# Fitting a helical minibinder to bacterial N-acetylglutamate synthase

This site on bacterial N-acetylglutamate synthase poses a problem of mixed chemistry. Its strands display a tyrosine and a histidine among glutamates and an arginine, while a neighboring loop offers nonpolar proline and isoleucine. A binder has to cover the nonpolar surfaces without cutting charged groups off from both water and a partner.

Target sequence: MDGKRMNVPITGSSGQSNADTVFHFHQEGSTVTAHYAGGTVVHGYLVGLLHGDQLEFRYAQLDTNGKLYGGHSVCELEMTSSGRIRMYEHFEWDSQEGSGTNVFEELPAESADEA

Starting minibinder, 65 residues: LSRLARRNIRRNADVFAQMKRRIRDPGELYRVMYRFARFALRQQFGPNPSRRRAVEVVRAVLAAQ

Predicted complex (target, then binder):
Amino acid sequence: MDGKRMNVPITGSSGQSNADTVFHFHQEGSTVTAHYAGGTVVHGYLVGLLHGDQLEFRYAQLDTNGKLYGGHSVCELEMTSSGRIRMYEHFEWDSQEGSGTNVFEELPAESADEA
Amino acid sequence: LSRLARRNIRRNADVFAQMKRRIRDPGELYRVMYRFARFALRQQFGPNPSRRRAVEVVRAVLAAQ
């Protein structure tokens, strides 16, 4: 996952992330971190462990109203036919009630031109 | 249609609808819906999801057109 950018084009109704929320992943061995922002998320950070195609992580984020949120997630990664990563996430909030499922997609190389 | 398949469809109806709108290739749509349905069954309903139940979910969602 190191150096990959992903967004959340398919999001469950309880989630805050969406296609405007861009995740910047870093990986060293089994350790995965990311920061993210976009949509209603001003700042978000996650830290987790990747074993095979299973990622588990904990996250904390601030929304556009300055509210603090946190939770934990388990994910399954797959390699698409284009060689990009798709990630299925089940998230559970710790800061409030609720859970849901998101689908992440790796952003194409031309998305780097927007930076 | 099994009870677990019905619950999966109901709980994830918004996600399935987004997939149908976003994924134009029929083969890719089926594959992504299947992978998601299996993933969701495992997370929401227990560690031993039936592949047959995931197929039930996908077929029902695609037939509901």
């Amino acid at each position: 996952m190191d150096g990959k950018r992903m967004n959340v084009p398919i999001t469950g109704s309880s989630g805050q992330s969406n296609a405007d929320t861009v995740f910047h992943f870093h990986q060293e061995g089994s350790t995965v971190t990311a920061h993210y922002a976009g949509g209603t998320v001003v700042h978000g950070y996650l830290v987790g462990l990747l074993h095979g195609d299973q990622l588990e992580f904990r996250y904390a984020q601030l929304d556009t109203n300055g509210k603090l949120y946190g939770g934990h997630s388990v994910c399954e990664l797959e390699m698409t036919s284009s060689g990009r990563i798709r990630m299925y996430e089940h998230f559970e909030w710790d800061s409030q009630e609720g859970s849901g499922t998101n689908v992440f997609e790796e952003l194409p190389a031309e998305s780097a031109d927007e930076a | 249609l099994s009870r677990l398949a019905r619950r999966n469809i109901r709980r994830n109806a918004d996600v399935f609808a987004q997939m149908k709108r976003r994924i134009r290739d029929p083969g890719e749509l089926y594959r992504v819906m299947y992978r998601f349905a299996r993933f969701a069954l495992r997370q929401q309903f227990g560690p031993n999801p039936s592949r047959r139940r995931a197929v039930e979910v996908v077929r029902a969602v695609l037939a509901a057109q």

All structures here are models, and every effect on binding is computed from them rather than measured. Each variant is made from, and compared with, the best design so far, called the incumbent.

## 1. F39→M and Q43→V

With F39→M and Q43→V in helix 2, the variant ranks worse. The binder's F39 ring lies across target C75, E76, Y88, E89, H90 and T101, whereas methionine keeps only E76, Y88 and T101. Valine still meets target H90, as glutamine does. Reduced coverage at position 39 is a plausible cause, though the substitutions are not separated.

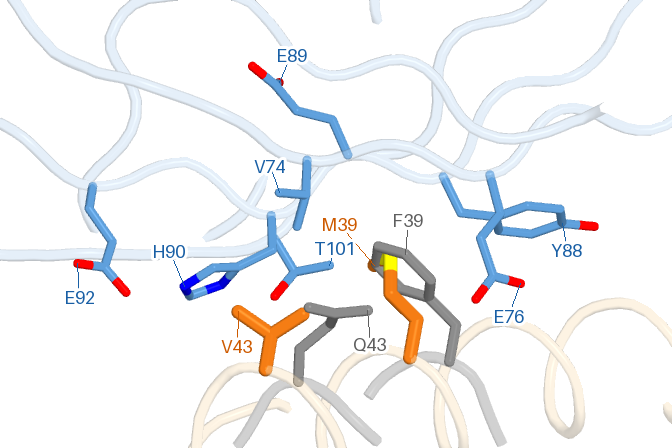
F39→M and Q43→V near target E76, Y88, H90 and T101, with old side chains gray, new ones orange and target residues blue. Here and below, any dashes link polar atoms that lie close in one sampled model; only those that persist from model to model count as bonds in the text.

## 2. V32→E and Q43→Y

Computed binding goes down with V32→E and Q43→Y. In the incumbent, these helix 2 residues rest against target R86 and H90, respectively. Glutamate beside arginine might seem attractive, but the variant cannot be placed reliably, so there is no evidence of a new salt bridge.

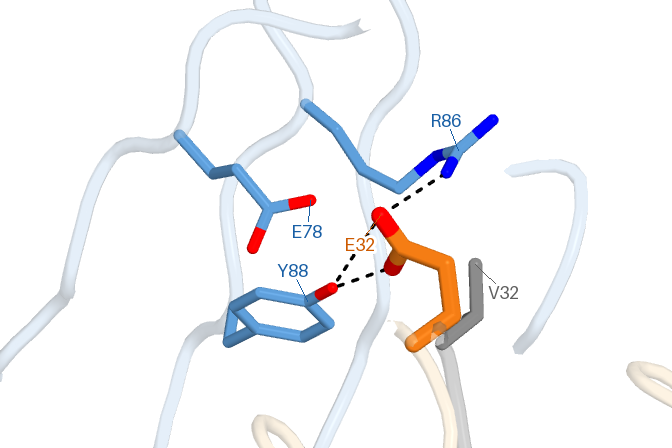
V32→E with target E78, R86 and Y88.

## 3. Q18→M and F36→I

The pair Q18→M and F36→I ranks far worse. Binder Q18, in helix 1, contacts target I10 and hydrogen-bonds to the T11 backbone, while F36, in helix 2, covers target Y88 and T101. The variant's placement is uncertain, but methionine lacks the amide and isoleucine the ring, and either loss could matter.

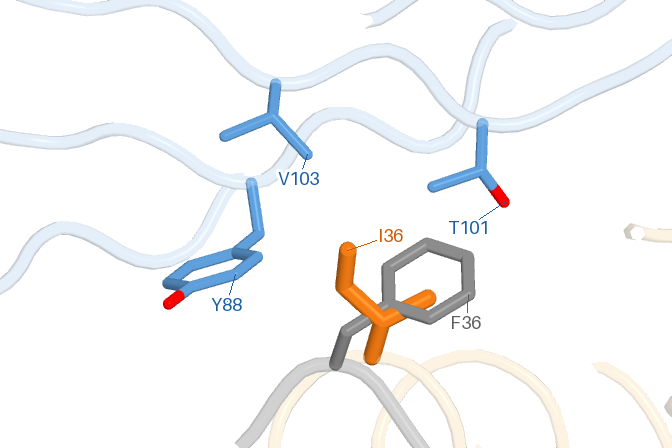
F36→I with target Y88, T101 and V103.

## 4. D14→N and R22→M

Substituting D14→N and R22→M in helix 1 leaves the ranking about the same, and neither is kept. Position 14 grazes target T11 and S13 either way. Methionine retains the arginine's contact with target P9 but loses I10, suggesting that position 22 need not be charged.

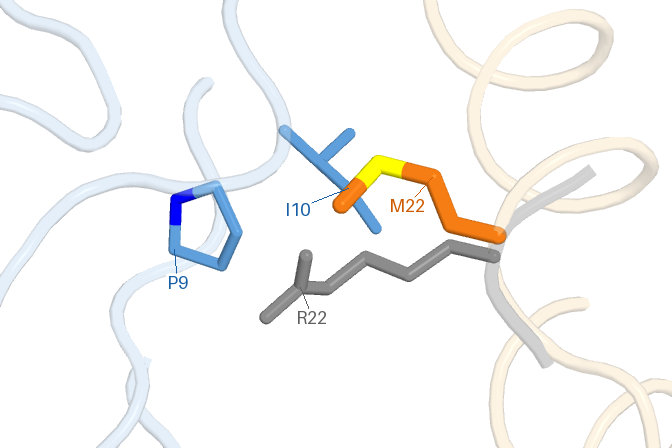
R22→M with target P9 and I10.

## 5. Q18→W and V32→Y

Together, Q18→W and V32→Y are strongly disfavored by the calculation. Large aromatics replace the glutamine bonded to the target's T11 backbone and the valine against its R86. Crowding or a lost hydrogen bond may be responsible, but no dependable model of the complex emerges to distinguish them.

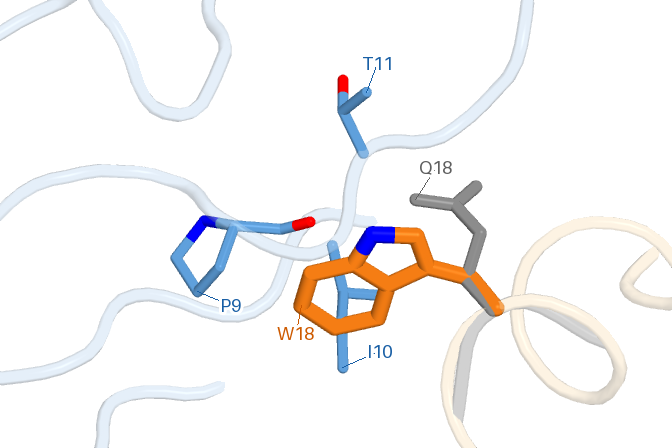
Q18→W, with the variant laid onto the incumbent's pose, near target P9, I10 and T11.

## 6. F39→D

On its own, F39→D ranks far worse. The broad ring contact around target Y88 and H90 gives way to an unresolved binding mode. Aspartate probably costs twice, removing nonpolar surface and bringing negative charge toward target E76.

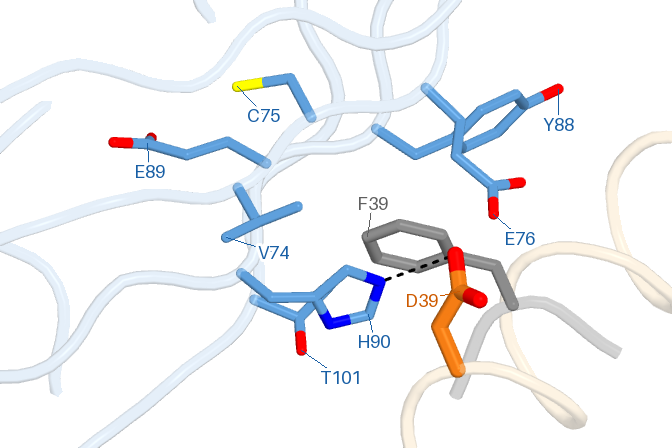
F39→D with target C75, E76, Y88, E89 and H90.

## 7. R35→K

Computed binding is essentially unchanged by R35→K, so the incumbent stays. This helix 2 arginine forms salt bridges with target E76 and E78 and leans on Y88. Lysine keeps E76 and Y88, which suggests that the bridge to E78 adds little.

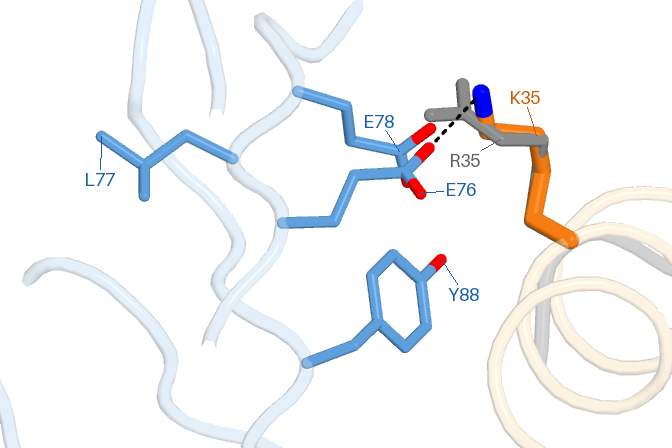
R35→K with target E76, E78 and Y88.

## 8. D14→H and F36→I

The variant carrying D14→H and F36→I is predicted to bind much more weakly. Its contacts cannot be assigned with confidence. In the incumbent, D14 only skims the target loop, while F36 sits on target Y88 and T101. Both variants containing F36→I fall steeply, which implicates the lost ring, although that substitution is never tested alone.

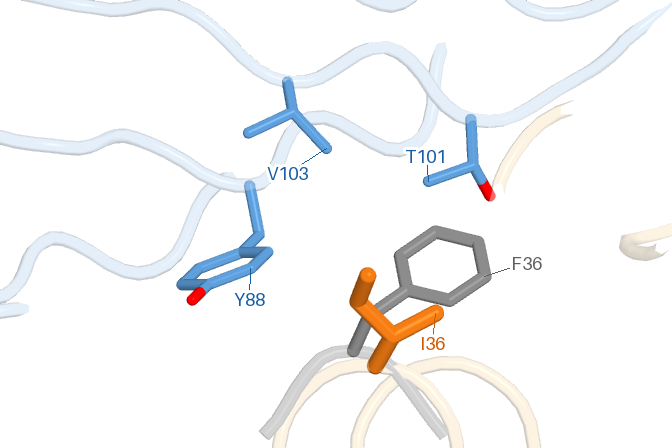
F36→I beside target Y88, T101 and V103.

## 9. R22→M and E28→Y

Combining R22→M with E28→Y is computed to be unfavorable. Binder R22 contacts target P9 and I10, and E28, in helix 2, forms a salt bridge with target R86. The new arrangement is uncertain. Since R22→M is tolerated in variant 4, suspicion falls on losing the charge at position 28.

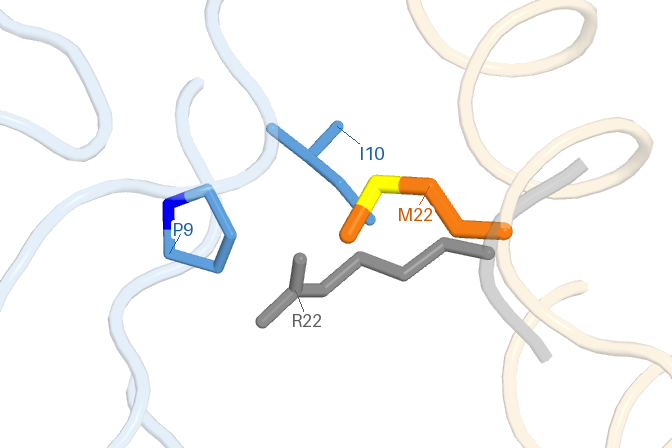
R22→M beside target P9 and I10.

## 10. N12→H and D14→P

With N12→H and D14→P in helix 1, the variant ranks better and replaces the starting design as incumbent. Histidine brushes target T101, as asparagine does, and proline gives up faint contacts with target T11 and S13. Elsewhere, binder R31 gains a salt bridge to target E78 but approaches the like-charged R86, and binder F39 loses target T101. These mixed changes do not clearly explain the gain.

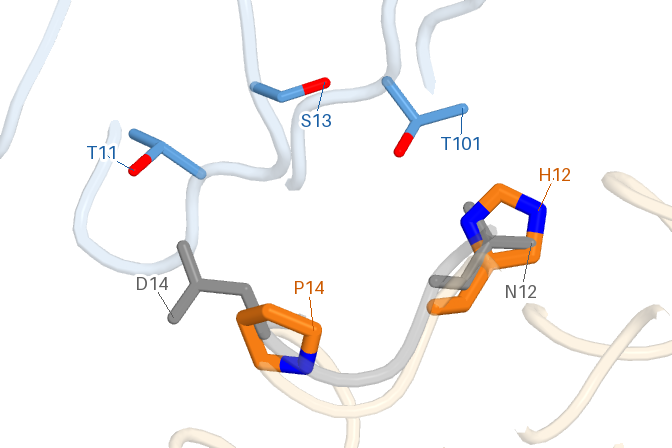
N12→H and D14→P with target T11, S13 and T101.

## 11. N48→D

The loop substitution N48→D ranks about level and is not carried forward. Neither side chain engages the target consistently. Binder R31 loses both its bridge to target E78 and its proximity to R86, changes that may cancel or simply matter little.

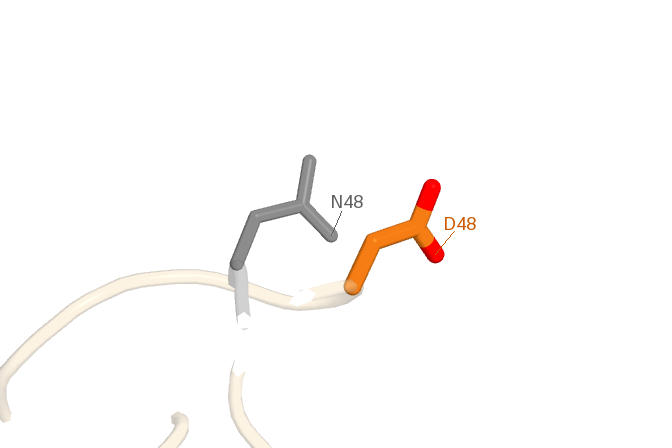
N48→D, with no target residue close enough to draw.

## 12. A40→V and R59→D

Computed binding goes up with A40→V and R59→D, and both enter the incumbent. In helix 2, valine just reaches target T101, which alanine does not, and binder R42 gains packing against target E76. Position 59, in helix 3, has no stable target contact with either charge. Added nonpolar surface or an indirect charge effect could contribute.

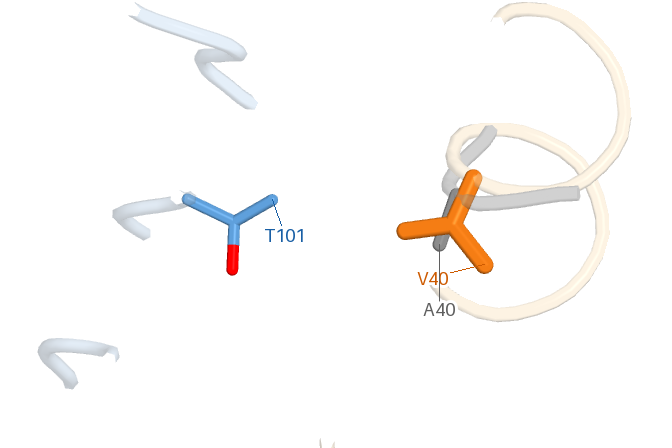
A40→V with target T101.

## 13. F39→P and R42→Y

Introducing F39→P and R42→Y makes the design rank far worse. The substitutions remove the ring over target Y88 and H90 and the charge paired with target E76. Proline may also distort helix 2, although the variant's geometry is too uncertain to say.

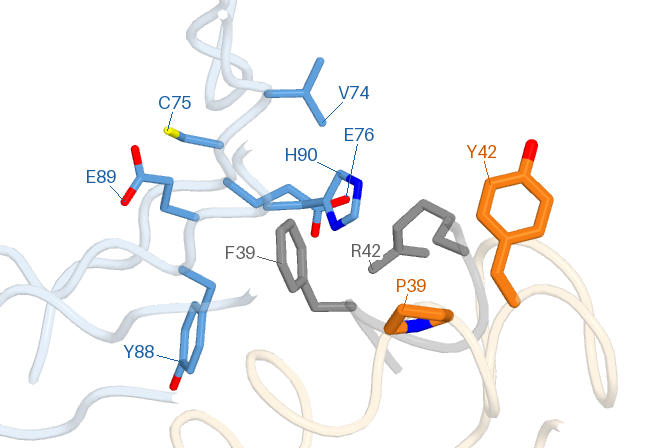
F39→P and R42→Y, with the variant laid onto the incumbent's pose, near target E76, Y88 and H90.

## 14. Q43→H

The calculation disfavors Q43→H. Glutamine lies against target H90, whereas histidine contacts target V74 instead. This single substitution suggests that glutamine's fit against H90 is worth keeping, consistent with variants 1 and 2.

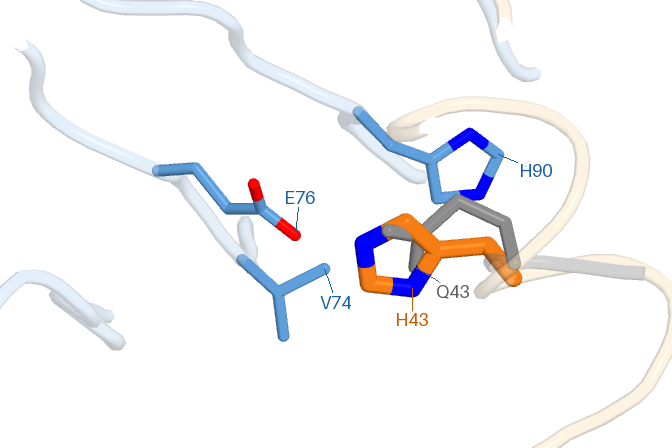
Q43→H with target V74, E76 and H90.

## 15. N8→F

The N8→F variant is predicted to bind more tightly and becomes the incumbent. Neither residue at this helix 1 position holds a contact with the target, and binder R42 loses its packing against target E76. The contacts do not account for the improvement.

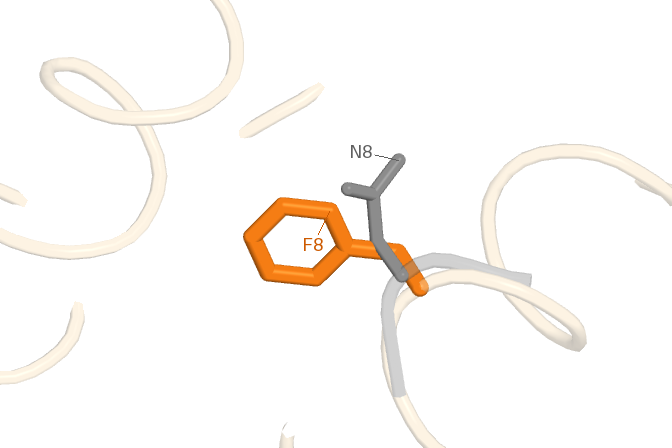
N8→F, with no target residue near enough to show.

## 16. H12→N and D59→R

Restoring two starting residues, H12→N and D59→R, ranks worse, so H12 and D59 stay. Position 12 loses its light touch on target T101, although binder F39 and V40 gain packing there. Position 59 remains out of contact. At least one of H12 and D59 appears useful, for reasons the contacts leave unclear.

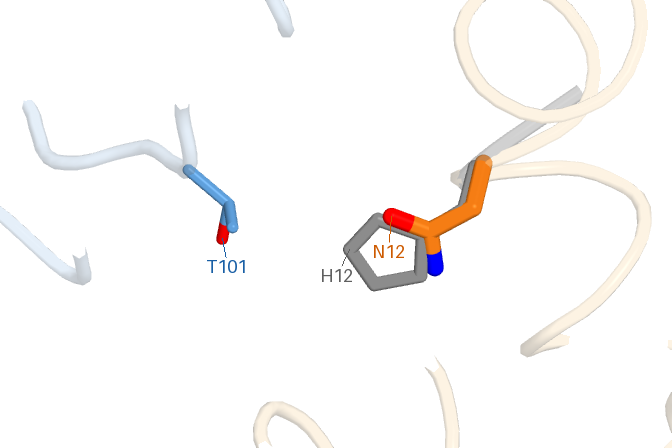
H12→N with target T101.

## 17. A5→L and V58→T

The pair A5→L and V58→T is favored by the calculation and is kept. Neither position, in helices 1 and 3 respectively, makes a lasting target contact before or after. Binder F36 gains target V103, while binder R22 loses target I10 and a salt bridge to E105. The benefit is presumably indirect, perhaps through a shift in how the helices sit.

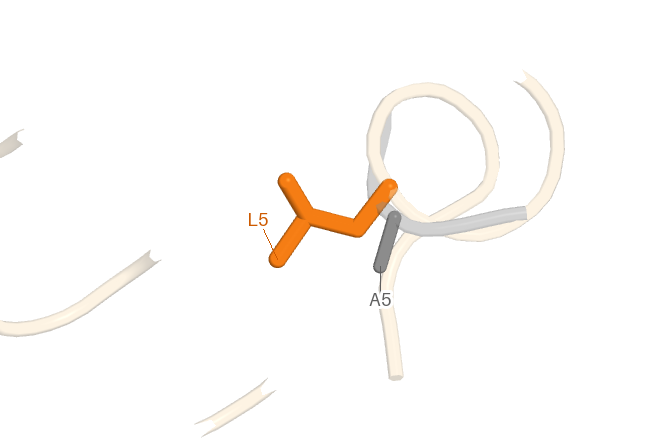
A5→L, with no target residue within drawing range.

## The resulting design and what the target wants

Variant 17 is the best design overall. It carries A5→L, N8→F, N12→H, D14→P, A40→V, V58→T and R59→D, ranks far better than the start, and has a confidently predicted interface.

Final sequence: LSRLLRRFIRRHAPVFAQMKRRIRDPGELYRVMYRFARFVLRQQFGPNPSRRRAVEVTDAVLAAQ

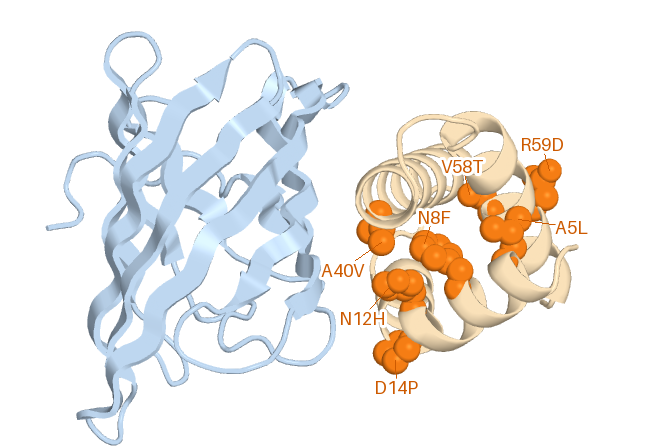
The whole final complex, with the target pale blue, the binder pale orange and side chains that differ from the start as orange spheres.

The predictions favor an aromatic center on helix 2. Binder F39 spans the target strands around E76, Y88 and H90, and F36 covers target Y88, T101 and V103, with binder V40 also on T101. The evidence is most direct for F39, since F36 changes only in pairs.

Around that center, the favored designs keep complementary charges: binder R35, R38 and R42 pair with target E76, and binder E28 with target R86, which compact V32 also touches. Lysine serves about as well at position 35. Glutamine is preferred at position 43, against target H90. On helix 1, Q18, M19 and R22 hold the target's P9 to T11 loop, with Q18 supplying a hydrogen bond to its backbone.

The calculations argue against an acid at position 39 and, less directly, against other losses of the two rings, replacing Q18 or V32, or removing the charge of E28. Every predicted gain comes from substitutions at the rim or away from the interface, with the central side chains left in place.